# Substitutions in an antibody Fv modelled against a bacterial DUF3461 family protein

The target, a bacterial DUF3461 family protein, had the sequence: MYETLNELGVSDLDQIERYTLRQEGDEDILKIYFKRKKGELFPHSMKFRHGRSKKMVQVDSGTHKYKEVSEISPTMLKLTQELDQLVHHEENVADFKKRILSDIDHLEKVMKRKLDQLRNDIETLE

The starting Fv had the sequence: VH: QVQLVQSGAEVKKPGSSVKVSCKSSGGSSEKYLISWVRQAPGQGLDWMGGIIPSFSAEAYAQKFQGRVTISADIFSNTAYMELNSLTSEDTAVYFCARSLLPGGYNGLGVWGQGTTVTVSS VL: QSALTQPPAVSGTPGQRVTISCSGSDSYFGRLLINWYQQFPGTAPKLLIYSNNKRPSVVPDRFSGSKSGTSASLAISGLQSEDEAEYYCAATNLAPLGEVFGGGTQLTVL

Predicted starting complex, target first:
Amino acid sequence: MYETLNELGVSDLDQIERYTLRQEGDEDILKIYFKRKKGELFPHSMKFRHGRSKKMVQVDSGTHKYKEVSEISPTMLKLTQELDQLVHHEENVADFKKRILSDIDHLEKVMKRKLDQLRNDIETLE
Amino acid sequence: QVQLVQSGAEVKKPGSSVKVSCKSSGGSSEKYLISWVRQAPGQGLDWMGGIIPSFSAEAYAQKFQGRVTISADIFSNTAYMELNSLTSEDTAVYFCARSLLPGGYNGLGVWGQGTTVTVSS
Amino acid sequence: QSALTQPPAVSGTPGQRVTISCSGSDSYFGRLLINWYQQFPGTAPKLLIYSNNKRPSVVPDRFSGSKSGTSASLAISGLQSEDEAEYYCAATNLAPLGEVFGGGTQLTVL
């Protein structure tokens, strides 16, 4: 079932401890860490480097303006999906910070919406 | 069938670097593990690291982590190994070798002729 | 140091069967796949056995490999004078890329 990991020769799946994924310019860097013993001679990790896919996305249909966006490659996406079924992944600090800021923004929107609803409810009394 | 041809012998001074090439002929090696293995005079075999070029998937033996860089150029069907901060203990024959089957968990079925690197002052 | 232990030397006479052992230090050995290589002086190694007991088609069937517990063996039947060489066991695992070699065994044909 883990086709991509098997193609890389990674089939003793319970030896995978964790992974990290970060963006470095136009590339994504995935690093898989393996369970190890003191004095282990085998590598403790494997590193994968893939260029991101580039795609033109229309930002204004009225003017036919397009913007280039970059996204994770299909291969890297399949790798992370397989790894997520096996272990937790670790975000780097920058990606973690971005995700937390996004969550804060979402919470602020939800809270504002709820407060506006309550104010509206009060105004409809009487 | 596939053959691995390595660059020629090198004589280096301590503190310098060496970069050895390994060209595959007779077929593509991009989906195979290309490993680098060295053998000091009168000693056994010592795996340094490897790469699967199509995935840019690389790993290094802990002993060499930080001193060795393994890379590949898929278009020229050539892999490279660069070893930095050379000492006399790095005098050895350096082999490249390719896995028998695609992927990294099978034996090293095809070997280059070896590249002698001599480090002397 | 090598994580795989091989006898430094073995010998045999033409026509006999010899075995070369390769042992690991602990239970982790069971997770490893064992390969065997033959090396003549001044030449690159040659793969004889991979994944414990599989033989490349170009290798004669008088070479065989086995693995049991914390030990693996290369057997050479019908010993010939041209079998005199250094033999290495090596281990790979099914997790990271990599291979760890034993110290080697010199086979002498008497």

The site comprised a helix bearing Glu7 and Leu8, the stretch from Gly9 to Gln15, strand residue Phe34, and a loop from Lys37 to His44 leading into a strand from Ser45 to His50. Binder residues are marked HC (heavy chain) or LC (light chain) and numbered sequentially along each chain; unmarked residues belong to the target. Every structure and binding outcome here was computed, and none was measured. Each design was built on, and compared with, the best so far, called the working design.

## HC Ala103 and LC Gly28

With alanine in place of HC Gly103 and glycine in place of LC Tyr28, predicted affinity fell sharply. HC Gly103 had only grazed Glu7, whereas LC Tyr28 had rested against Gln15 and Lys37. No reliable pose emerged, but removing the ring plausibly cost that packing.

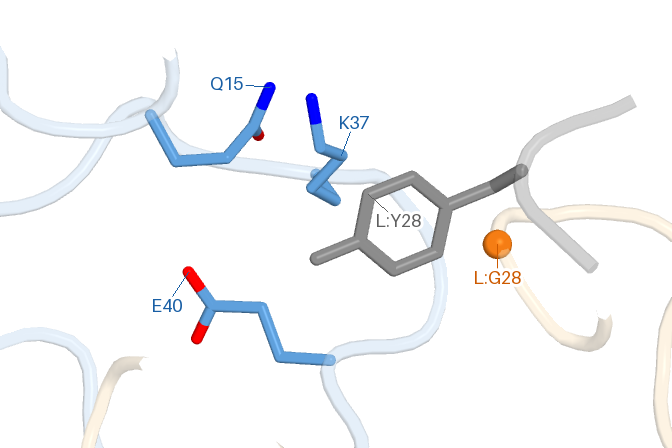
Glycine in place of LC Tyr28 near Gln15, Lys37 and Glu40, with the old side chain gray, the new orange and target residues blue. Dashes in these pictures mark polar contacts in a single prediction; the text follows the consensus of the predictions, so the two can differ.

## HC Arg58, HC Ile105 and LC Pro32

Scoring of arginine in place of HC Glu58, isoleucine in place of HC Tyr105 and proline in place of LC Leu32 put predicted binding far below the working design. The original residues had met Lys47, Gly9 and Phe42, respectively. The pose was uncertain, though arginine may have been repelled by Lys47 and Arg49.

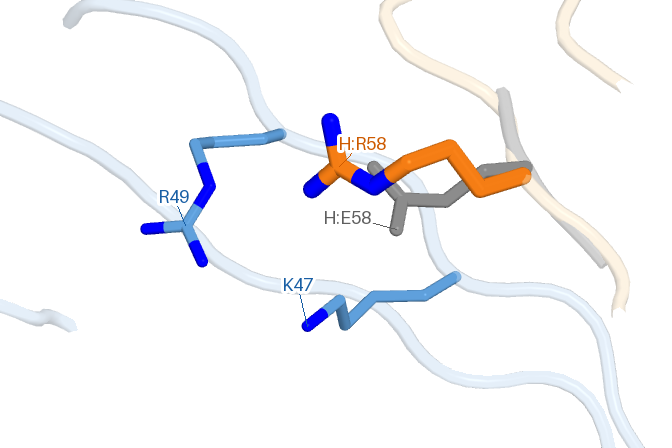
Arginine in place of HC Glu58, overlaid on the earlier pose near Lys47 and Arg49.

## LC Tyr32 and LC His94

Tyrosine in place of LC Leu32, with histidine in place of LC Leu94, hurt predicted binding. Tyrosine preserved the contact with Phe42. Histidine still touched Asp12 but lost the main-chain hydrogen bonds that leucine had made with Ser11 and Asp12, the likelier cause of the decline.

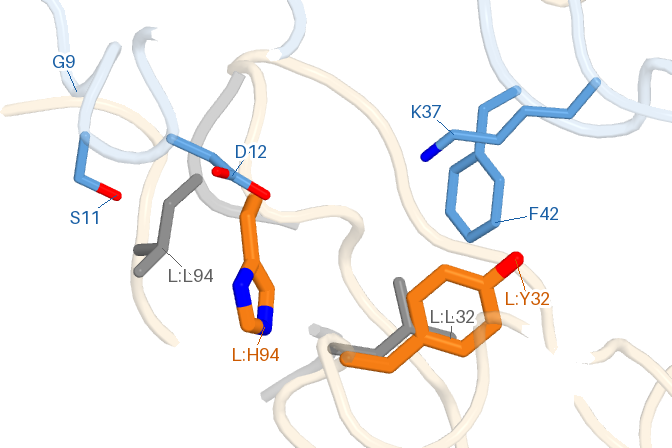
Tyrosine in place of LC Leu32 and histidine in place of LC Leu94, with Ser11, Asp12 and Phe42.

## HC Tyr57 and LC Leu96

For tyrosine in place of HC Ala57 and leucine in place of LC Pro96, modelled affinity dropped steeply. Alanine had lain against Phe48, and proline against Phe34 and Met46. The larger side chains may have crowded these hydrophobic surfaces, although no dependable pose showed this.

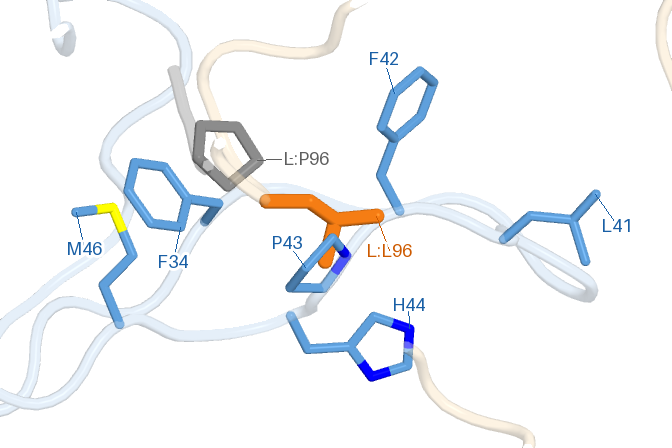
Leucine in place of LC Pro96, overlaid on the earlier pose near Phe34, Pro43 and Met46.

## LC Lys31 and LC Ile94

Lysine in place of LC Arg31 and isoleucine in place of LC Leu94 ranked below the working design in predicted binding. Arginine had formed salt bridges with both Asp12 and Asp14, which lysine's smaller charged group might span less well. Isoleucine, branched beside the backbone, might have disturbed the hydrogen bonds to Ser11 and Asp12. The uncertain pose left both ideas open.

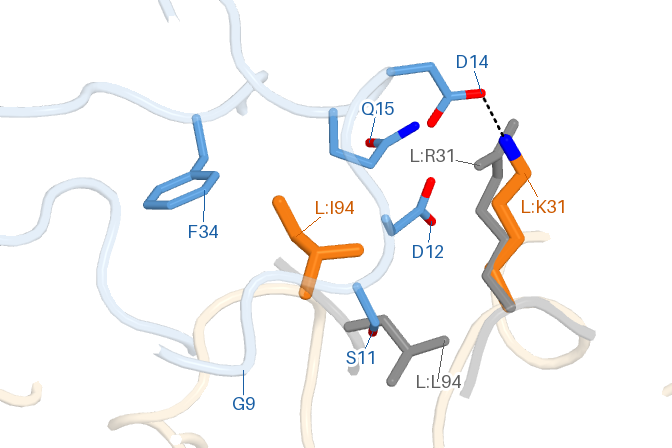
Lysine in place of LC Arg31 and isoleucine in place of LC Leu94, with Ser11, Asp12, Asp14 and Gln15.

## HC Tyr56 and LC Tyr95

Tyrosine in place of both HC Ser56 and LC Ala95 greatly weakened predicted binding. These small residues had sat against Arg49 and Phe34, respectively. The complex could not be modelled reliably, and either ring may have been too bulky.

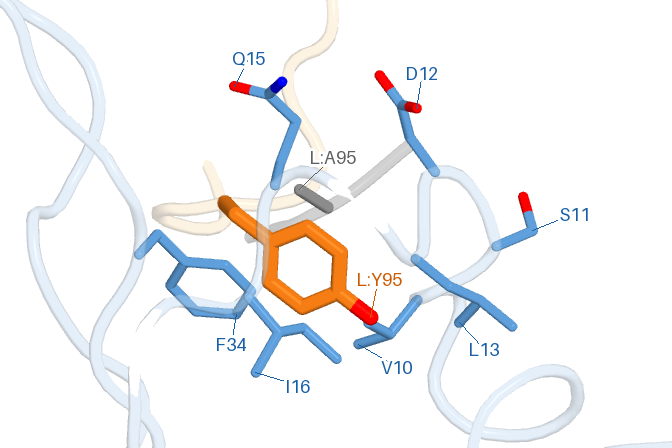
Tyrosine in place of LC Ala95, overlaid on the earlier pose near Val10, Gln15 and Phe34.

## HC Leu52 and LC Ile94

With leucine in place of HC Ile52 and isoleucine in place of LC Leu94, computed affinity fell markedly. HC Ile52 had contacted Leu8, and LC Leu94 had paired with Ser11 and Asp12. No pose was trustworthy, but both substitutions conserved size and hydrophobicity, suggesting that shape mattered at one or both positions.

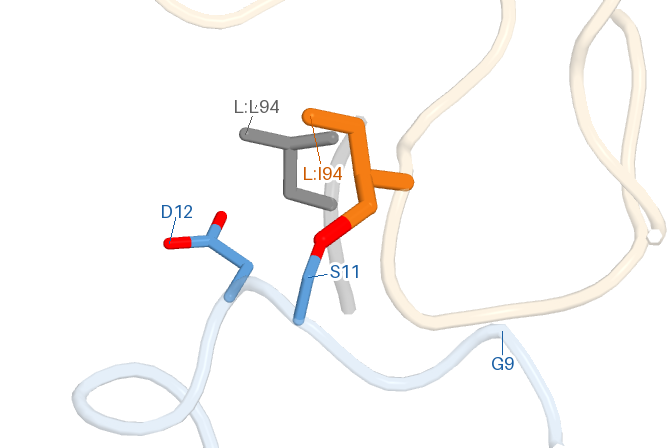
Isoleucine in place of LC Leu94, with Gly9, Ser11 and Asp12.

## HC Phe57 and LC Ile96

Scoring placed phenylalanine in place of HC Ala57, with isoleucine in place of LC Pro96, far beneath the working design in predicted binding. The pose was again unresolved. This second loss with a ring at HC position 57 suggested little room beside Phe48, although LC position 96 had changed both times.

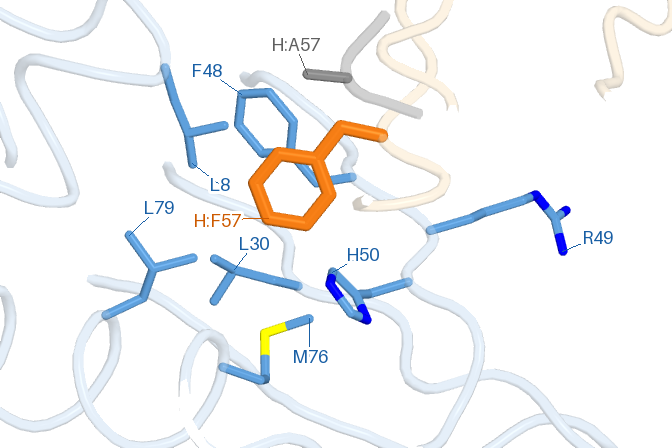
Phenylalanine in place of HC Ala57, with Leu8, Phe48 and His50.

## HC Phe59 and LC Ala96

Phenylalanine in place of HC Ala59 and alanine in place of LC Pro96 badly hurt modelled binding. No convincing pose resulted. The ring may have crowded Pro43, which HC Ala59 had touched, while the new alanine offered less surface to Phe34 and Met46.

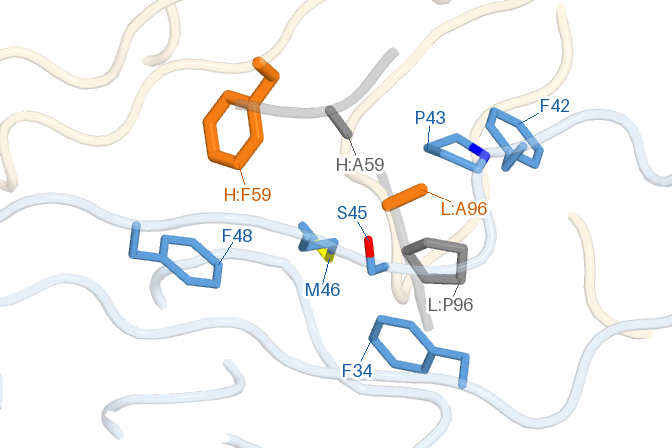
Phenylalanine in place of HC Ala59 and alanine in place of LC Pro96, with Phe34, Pro43 and Met46.

## HC His105, LC Tyr91 and LC Leu95

For histidine in place of HC Tyr105, tyrosine in place of LC Ala91 and leucine in place of LC Ala95, expected affinity declined steeply. The original residues had, in turn, contacted Gly9, brushed Phe42 and contacted Phe34. Enlarging two alanines could have overfilled the interface, but the pose was too uncertain to tell.

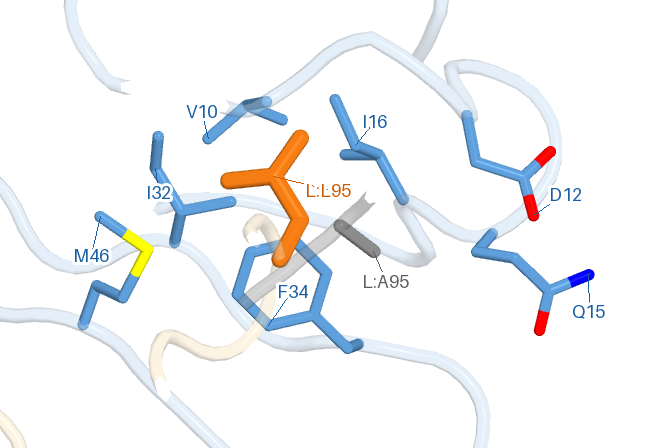
Leucine in place of LC Ala95, overlaid on the earlier pose near Val10, Gln15 and Phe34.

## LC Ile32, LC Met93 and LC Met97

Isoleucine in place of LC Leu32, with methionine in place of both LC Asn93 and LC Leu97, put predicted binding far below the working design. The leucines had packed against Phe42 and Met46, and the asparagine had skimmed Phe42. Without a reliable pose, the contacts did not explain the loss. The starting Fv remained the working design.

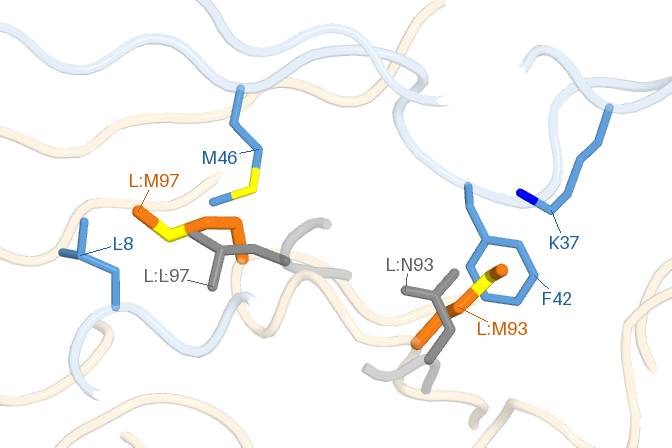
Methionine in place of LC Asn93 and LC Leu97, with Phe42 and Met46.

## HC Asn56, HC Lys102 and LC Gln94

Asparagine in place of HC Ser56, lysine in place of HC Pro102 and glutamine in place of LC Leu94 helped predicted binding. Where serine had merely touched Arg49, asparagine hydrogen-bonded to its backbone through both main chain and side chain. Glutamine kept the main-chain pairing with Ser11 and Asp12 and added a hydrogen bond to Ser11. HC position 102 made no lasting contact before or after, while HC Gln62 gained a bond to the Glu40 backbone. The added hydrogen bonds probably contributed, though no substitution was isolated. All three were carried forward.

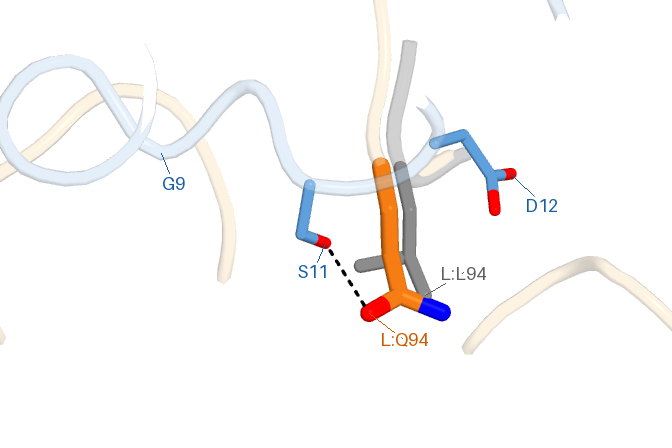
Glutamine in place of LC Leu94 near Gly9, Ser11 and Asp12, with the old binder overlaid on the new pose.

## HC Arg103, LC Trp28 and LC Val94

With arginine in place of HC Gly103, tryptophan in place of LC Tyr28 and valine in place of LC Gln94, predicted affinity fell sharply. Arginine only grazed Glu7, and tryptophan kept Lys37 while reaching Leu41. Valine lost all of glutamine's hydrogen bonds to Ser11 and Asp12, suggesting, as isoleucine had, that branching beside the backbone fitted poorly here. The HC Phe55 contact with Phe48 and the HC Gln62 bond to Glu40 also disappeared. The substitutions were discarded.

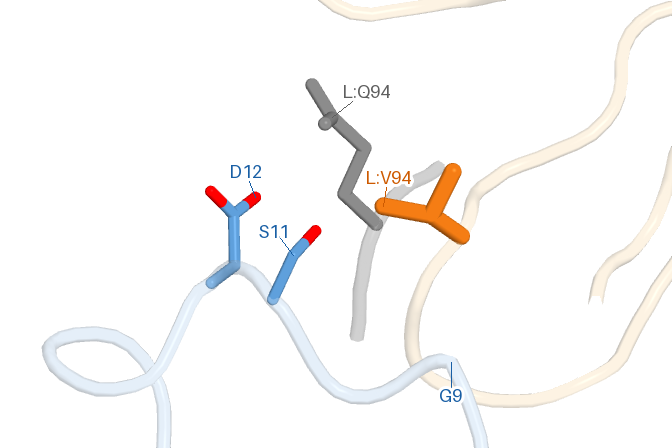
Valine in place of LC Gln94, with Gly9, Ser11 and Asp12.

## LC Val95 and LC Val96

Scoring of valine in place of both LC Ala95 and LC Pro96 put predicted binding above the working design, and both were retained. LC Val95 kept Phe34 and added Gln15, while LC Val96 met Phe34 and Pro43, as proline had in the working design. Compact hydrophobic groups apparently fitted here. The earlier losses with leucine, isoleucine or alanine at LC position 96 had each included an aromatic HC substitution, so they did not establish a size limit.

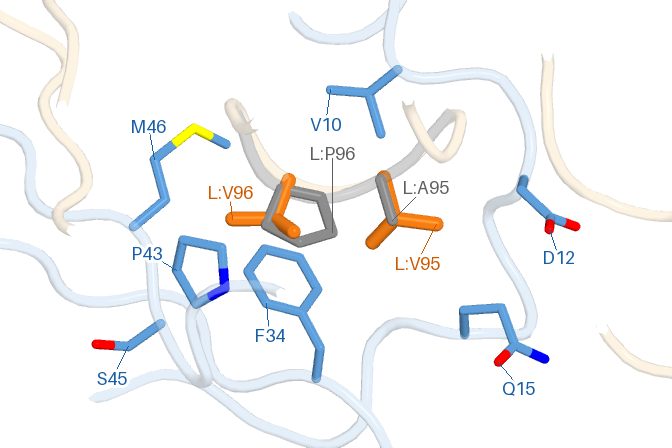
Valine in place of LC Ala95 and LC Pro96, with Gln15, Phe34 and Pro43.

## HC Phe105 and LC Ala95

Phenylalanine in place of HC Tyr105, with alanine in place of LC Val95, improved predicted binding, and both were kept. Phenylalanine covered Gly9 and Val10 as tyrosine had, suggesting that the hydroxyl was dispensable on this nonpolar patch. The restored alanine held both Gln15 and Phe34, so valine was not needed for those contacts. A salt bridge from HC Glu58 to Arg49 was lost, and the contacts did not account for the gain.

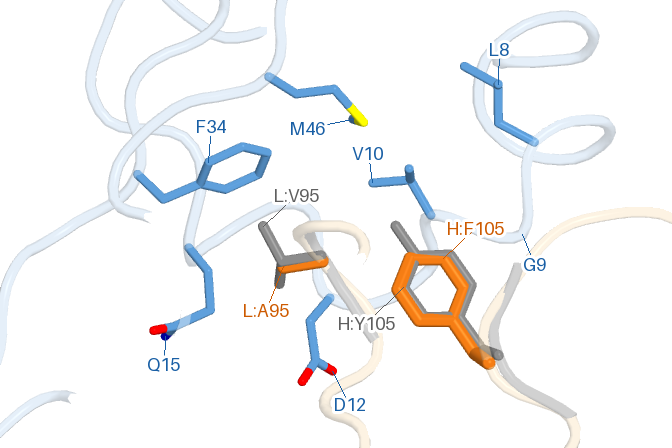
Phenylalanine in place of HC Tyr105 and alanine in place of LC Val95, with Gly9, Val10, Gln15 and Phe34.

## The final design and the preferences of the site

This last design was the best overall, with a confidently modelled interface and predicted binding far better than at the start. It carried HC Asn56, HC Lys102, HC Phe105, LC Gln94 and LC Val96.

Its sequence was: VH: QVQLVQSGAEVKKPGSSVKVSCKSSGGSSEKYLISWVRQAPGQGLDWMGGIIPSFNAEAYAQKFQGRVTISADIFSNTAYMELNSLTSEDTAVYFCARSLLKGGFNGLGVWGQGTTVTVSS VL: QSALTQPPAVSGTPGQRVTISCSGSDSYFGRLLINWYQQFPGTAPKLLIYSNNKRPSVVPDRFSGSKSGTSASLAISGLQSEDEAEYYCAATNQAVLGEVFGGGTQLTVL

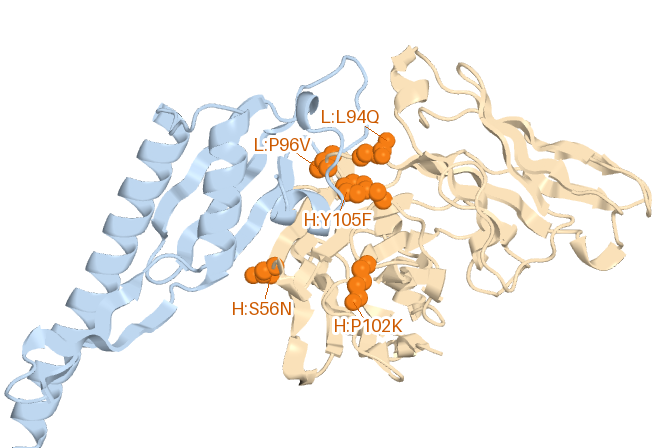
The final complex, with the target pale blue, the binder pale orange and side chains differing from the start as orange spheres.

The predictions favored backbone pairing at two places: LC position 94 with Ser11 and Asp12, and HC positions 56 and 58 with Arg49 and Lys47. Glutamine at LC position 94 and asparagine at HC position 56 reinforced this pairing with their amides. Complementary charges completed the polar contacts, with LC Arg31 meeting Asp12 and Asp14, HC Glu58 meeting Lys47, and HC Lys31 meeting Glu7.

Elsewhere, the models favored closely fitted nonpolar groups: alanines at HC positions 57 and 59 against Phe48 and Pro43, alanine or valine at LC position 95 and valine at LC position 96 against Phe34, and leucines at LC positions 32 and 97 against Phe42 and Met46. Aromatic rings suited HC position 55 on Leu8 and Phe48, HC position 105 on Gly9 and Val10, and LC position 28 on Lys37.

The predictions disfavored designs with rings at HC positions 56, 57 or 59, bulky residues at LC position 95, histidine, isoleucine or valine at LC position 94, glycine at LC position 28, or arginine at HC position 58. Because every design combined substitutions, these position-by-position preferences remained inferences.